How can a small protein grip the face of a β-sheet, where greasy leucine and valine side chains lie among charged and polar ones, while also satisfying the backbone of an exposed strand? That is the problem posed by this site on an Nmd3 N-terminal domain-containing protein from a Candidatus Woesearchaeota archaeon.

Target sequence: MPSSSRSSKPLSKALTYRYKPPGDKHENYFEAKLQLRPYDESMIRFAIDQIDNNNKVRIAKVVELKTGVDFYLSSRKFAAMMGKKLKKKFPGGKVLVTKTLFGQNKQTSKIIYRVTVLFRLN

Starting minibinder: DHEDLEEIEEIAIEVFNRRGLRYARRGGSLRVYRRNNRLLARIRFETESDDFVVELVLTDNRGQPSFAEIDSRAEVREAIELYLEALEEQQ

Folding the sequences together gives this model.
Amino acid sequence: MPSSSRSSKPLSKALTYRYKPPGDKHENYFEAKLQLRPYDESMIRFAIDQIDNNNKVRIAKVVELKTGVDFYLSSRKFAAMMGKKLKKKFPGGKVLVTKTLFGQNKQTSKIIYRVTVLFRLN
Amino acid sequence: DHEDLEEIEEIAIEVFNRRGLRYARRGGSLRVYRRNNRLLARIRFETESDDFVVELVLTDNRGQPSFAEIDSRAEVREAIELYLEALEEQQ
């Protein structure tokens, strides 16, 4: 009899506990934003679990809205992968990937950009 | 070429109409407005190949451009809907 569920932790607590500044205390630097819409507990918990299971990604900031959650992430690659994983886990959902220019290294011609991954369930 | 862009513009306008948003064509872009007449976004389409590939240039009311590459008409409508819906949900 499953009277107590492992998924019973409040979502607001899970979101708050995961915010941890990077070791570089001068920056809430991020390379990507993962926008989840609407505020769906199973989708948001799936994203938290994926972030927690990846030791190379960090959360710089979490913005909780009535309409969803935005994760500001340290890894563009992770955010792009999350878009694909969300599409697989919730196949009725829709994804939009956009890029925003943040800067450019003049000598290497390397474009510095951020990625926004928007996933909307429904 | 030019027919493709006209079709894509019509798709965007259909999205604006369904969402009750006013728009204007200005300087190669579609300007989309909130009900309070403030700018919501500017949307521009570019295509360069014989294949249907469209680059959406999506600029919010703060002037921050975002870029998406789209390779079907159905995906153009979906992208514009997602983008505008997310902007309307932000304060």

The binder, our first working design, lays its fifth strand along target residues Thr98 to Leu101, while its second helix covers the target's Lys94, Leu96 and Arg120. Every structure and effect on binding here is a computational judgment of a predicted interface, not a measurement.

## Design 1: Two helix glutamates

What happens when E78Q and E89Y remove two negative charges from the second helix?

Result: The pair is predicted to be strongly deleterious, leaving no reliable binding pose. Binder Glu78 rested against target Lys94, and binder Glu89 formed salt bridges with target Arg37 and Arg120. Neither replacement offers that charge pairing, a likely cost.

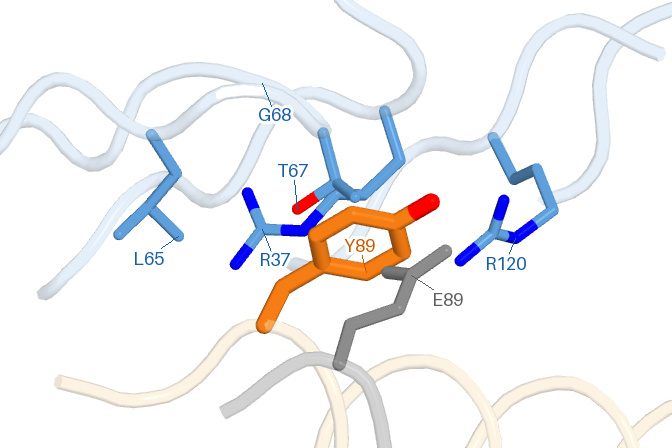
E89Y, overlaid on the earlier pose near target Arg37, Thr67 and Arg120, with the old side chain gray, the new one orange and target residues blue. Each close-up shows one of several predicted models, with close polar atoms joined by dashes; the discussion ignores those that don't recur across predictions.

## Design 2: Greasier helix residues

Does the same helix accept A79L and E89V?

Result: The prediction is strongly deleterious, with no dependable placement of the binder. Its Ala79 only grazed target Leu96, so leucine might fill space or crowd it. Valine cannot keep Glu89's salt bridges and also suits helices poorly.

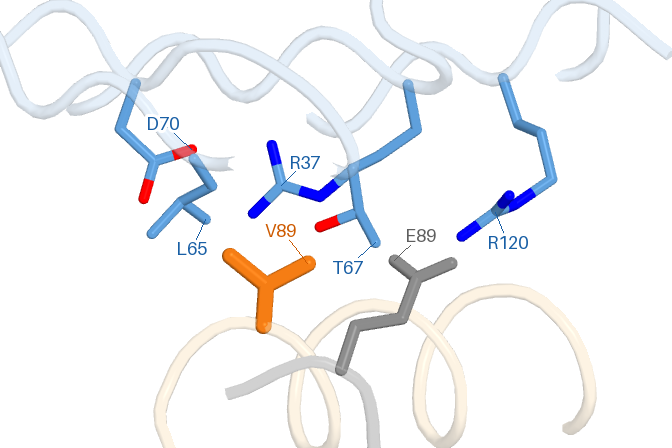
E89V, overlaid on the earlier pose near target Arg37, Thr67 and Arg120.

## Design 3: Strand and helix together

What about F67I in the fifth strand, with E85Q in the helix?

Result: These mutations are predicted to be beneficial and enter the working design. Binder Ile67 keeps the backbone hydrogen bond to target Lys99 but loses phenylalanine's packing on target Leu101. Binder Gln85 trades a salt bridge to target Arg120 for a hydrogen bond. Isoleucine's preference for strands may help, though the contacts show no obvious gain.

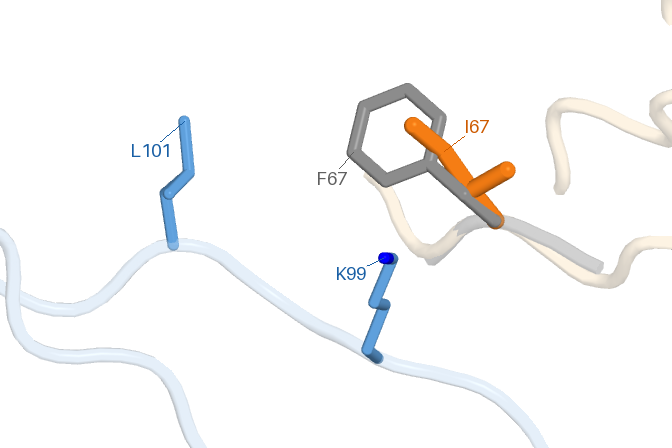
F67I beside target Lys99 and Leu101.

## Design 4: Adding rings

How do I8L, S66H and A86Y fare together?

Result: A beneficial effect is predicted, and all three carry forward. Binder Ser66 and Ala86 had only skimmed the target. Now His66 lies against target Thr98 and Thr100, while Tyr86 covers target Leu118 and hydrogen-bonds to target Gln35. Binder Leu82 and Tyr83 also gain packing, whereas Leu8 stays off the interface. Better coverage plausibly outweighs the loss of Glu89's bridge to target Arg37.

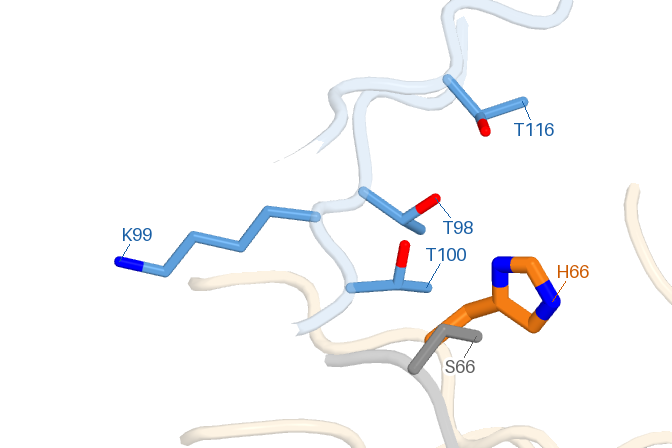
S66H beside target Thr98, Lys99 and Thr100.

## Design 5: Redistributing aromatics

Can the helix take E78Y, L82Y and Y86H?

Result: This combination is predicted to be strongly deleterious, and the pose becomes uncertain. Binder Leu82 nestled among the target's Lys94, Val95, Leu96, Leu118 and Arg120, where tyrosine may be too bulky. The design also removes a charge beside target Lys94 and shortens the side chain reaching target Gln35.

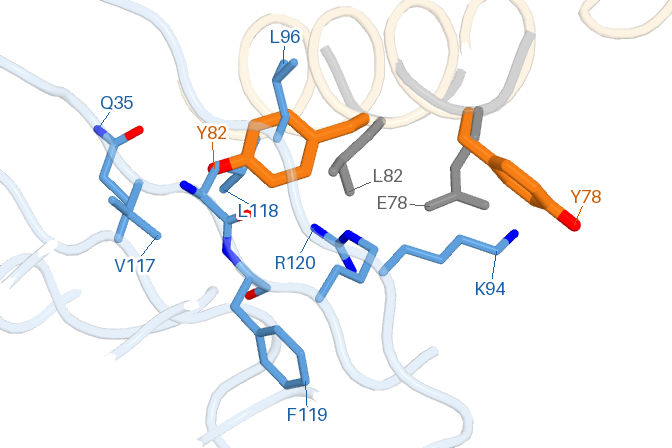
L82Y and E78Y, overlaid on the earlier pose near target Lys94, Leu96, Leu118 and Arg120.

## Design 6: Shorter side chains

What if L82A and Q85N trim the helix face?

Result: Trimming is predicted to be strongly deleterious, with no trustworthy pose. Alanine probably leaves a gap over target Leu96 and Leu118, and asparagine may fall short of target Arg120, which glutamine touched.

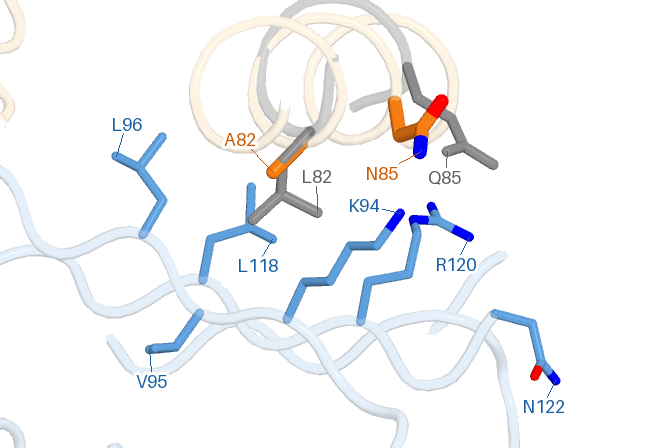
L82A and Q85N, overlaid on the earlier pose near target Leu96, Leu118 and Arg120.

## Design 7: First helix, second strand and a loop

Do E6R, S29A and S72T make a difference?

Result: They are predicted to be neutral, so the working design stands. None of these binder positions holds a lasting contact with the target, before or after.

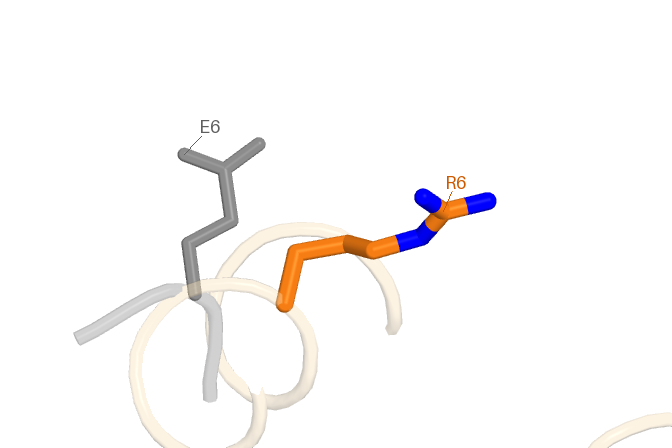
E6R, with no target residue close enough to draw.

## Design 8: Related side chains

How does the binder respond to Q64N, L82I and Y86W?

Result: A strongly deleterious effect is predicted. The shorter binder Asn64 loses touch with target Thr100. Ile82 keeps its hydrophobic partners but misses target Arg120, and Trp86 retains tyrosine's contacts. Binder Glu81 even gains a salt bridge to target Lys94. Isoleucine's branching may fit the helix badly, but the contacts do not fully explain so large a drop.

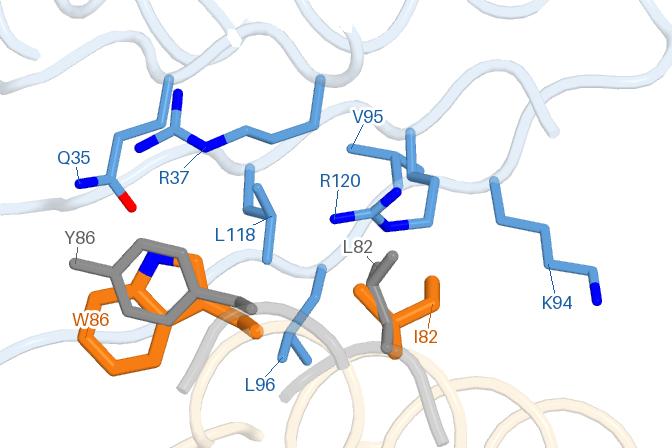
L82I and Y86W among target Gln35, Lys94, Leu96 and Leu118.

## Design 9: Along the second helix

What follows from A79I, E81D and E89A?

Result: The trio is predicted to be strongly deleterious, with no convincing pose. Alanine cannot reproduce binder Glu89's salt bridge to target Arg120. Binder positions 79 and 81 only brushed the target, but isoleucine and aspartate could both weaken the helix.

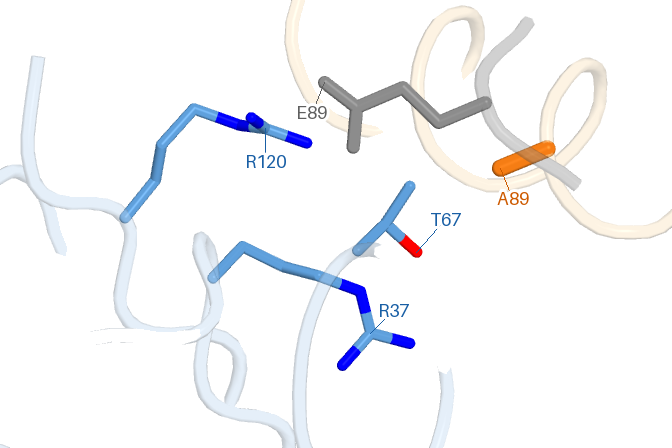
E89A near target Arg37, Thr67 and Arg120.

## Design 10: Flexible side chains

Can L82M, Y83Q and Y86R stand in for leucine and two tyrosines?

Result: The exchange is predicted to be neutral and is not kept. Binder Met82 preserves the hydrophobic packing, Gln83 touches target Leu96 and Thr98, and Arg86 hydrogen-bonds to target Gln35 and Thr98. Binder Glu78 and Glu89 gain salt bridges, with no net advantage. Like Ile82, Met82 misses target Arg120, so that loss alone is unlikely to explain Design 8.

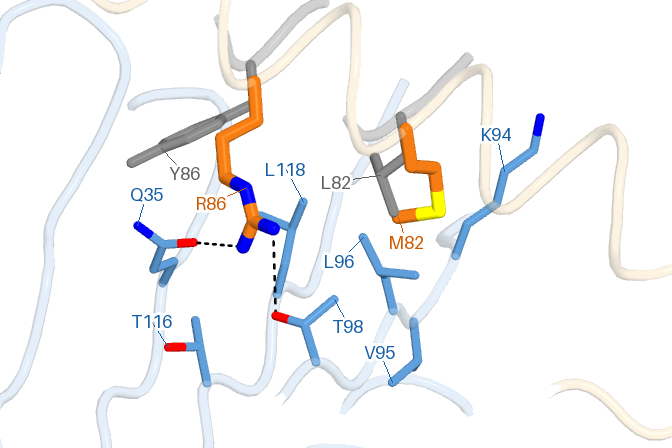
L82M and Y86R among target Gln35, Leu96, Thr98 and Leu118.

## Design 11: A loop and the helix start

Does removing charges through D51G and R73L matter?

Result: The predicted effect is neutral, and neither is adopted. Old and new residues alike lack a stable target partner, so no interface charge pair is broken.

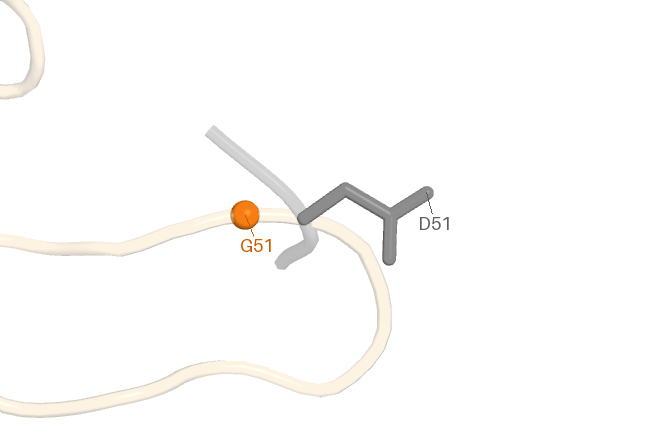
D51G, with the old binder overlaid on the new pose and no target residue nearby.

## Design 12: A strand proline and two helix positions

What do P65I, A79K and Y83L bring?

Result: Together they are predicted to be deleterious. Binder Ile65 has the backbone NH that proline lacks, and it makes a backbone hydrogen bond with target Leu101. Lys79 and Leu83 both touch target Leu96. However, binder His66 loses target Thr98, and Leu82 loses target Val95 and Leu118, suggesting a shift that costs more than it gains.

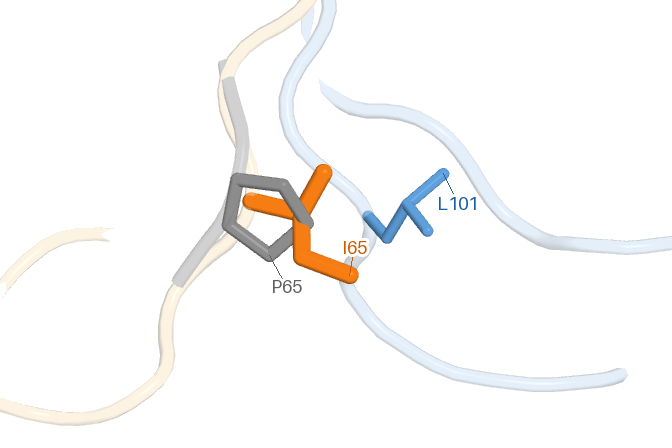
P65I beside target Leu101.

## Design 13: Hydrophobic residues beside arginine

How do Q85L and E89I suit the helix end?

Result: The prediction is deleterious. Binder Leu85 still lies against target Arg120, and Ile89 against target Thr67, but the salt bridge to Arg120 disappears. The arginine is probably left short of polar partners.

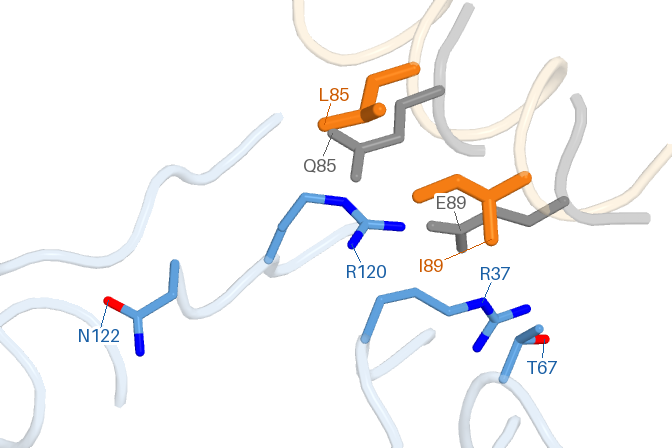
E89I and Q85L near target Arg37, Thr67 and Arg120.

## Design 14: Proline, amide and indole

Where do V53P, E81N and Y83W lead?

Result: The set is predicted to be beneficial and joins the working design. Binder Trp83 replaces tyrosine on target Leu96, perhaps covering it better. Asn81 gives up a faint contact with target Lys94, and Pro53 may stiffen a loop outside the interface. Binder Leu82 loses target Leu118, so the contacts leave the gain largely unexplained.

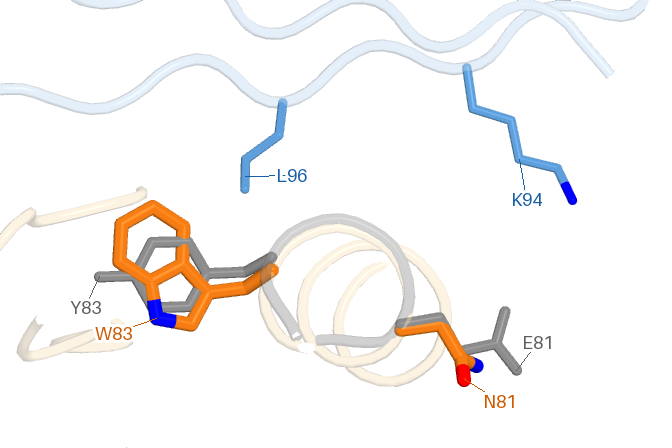
Y83W and E81N near target Lys94 and Leu96.

## Design 15: Added negative charge

Do R26E and S49E help against this lysine- and arginine-rich target?

Result: They are predicted to be neutral and are set aside. Neither binder position, in the first strand or a loop, engages the target before or after, so the new charges find no partner there.

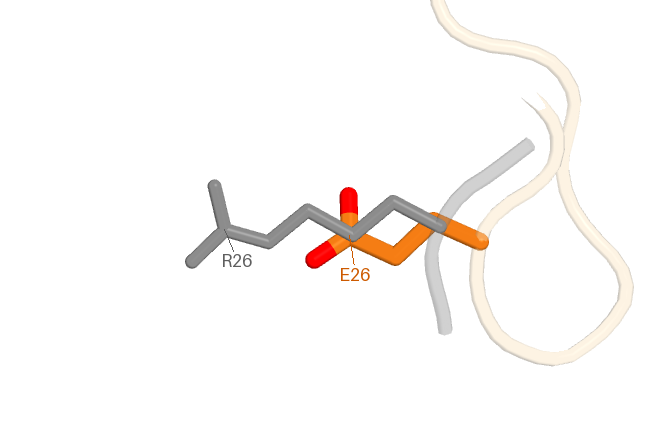
R26E, with no target residue close enough to draw.

## Design 16: First strand and a loop

What is the effect of Y23S and N61P?

Result: A neutral effect is predicted, and the working design is unchanged. Both binder positions remain without sustained target contact.

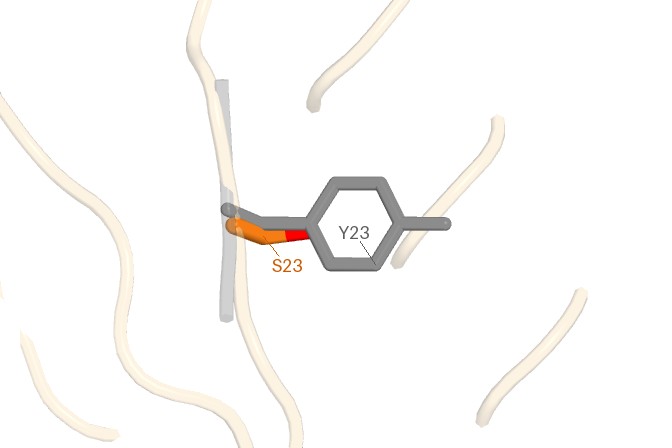
Y23S, with no target residue close enough to draw.

## What this target wants

The best is Design 14, which includes the mutations of Designs 3 and 4. It has a confidently modelled interface and is predicted to be far better than the start.

Its sequence: DHEDLEELEEIAIEVFNRRGLRYARRGGSLRVYRRNNRLLARIRFETESDDFPVELVLTDNRGQPHIAEIDSRAEVREAINLWLQYLEEQQ

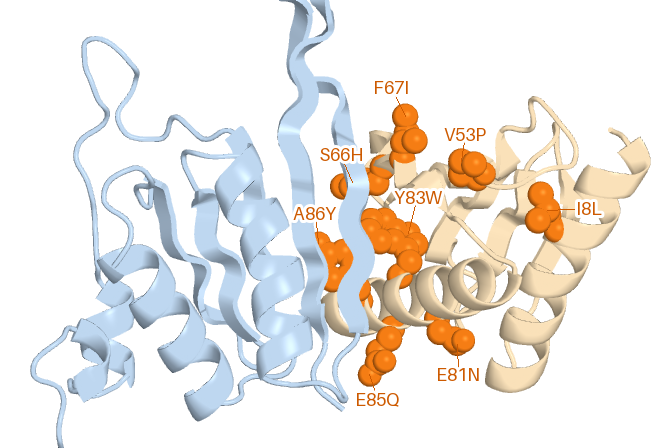
The whole final complex, with the target pale blue, the binder pale orange and side chains that differ from the start as orange spheres.

Because mutations always came in groups, the advice for each position is an inference. The predictions favor a binder strand with Ile67 pairing its backbone with target Lys99, and with Gln64 and His66 long enough to cover the target's Thr98 and Thr100.

On the helix, they favor leucine or methionine at 82, over target Val95 and Leu96, with tryptophan at 83 beside it. Position 86 suits a side chain that both covers target Leu118 and hydrogen-bonds to target Gln35, as tyrosine does. Around this core, they favor binder Glu78 near target Lys94, and binder Gln85 and Glu89 against target Arg120.

The predictions argue against replacing Glu89 with an uncharged residue, enlarging Ala79, or putting alanine, isoleucine or tyrosine at 82, since every design that does so fares worse. Designs that alter only positions outside the interface make no predicted difference.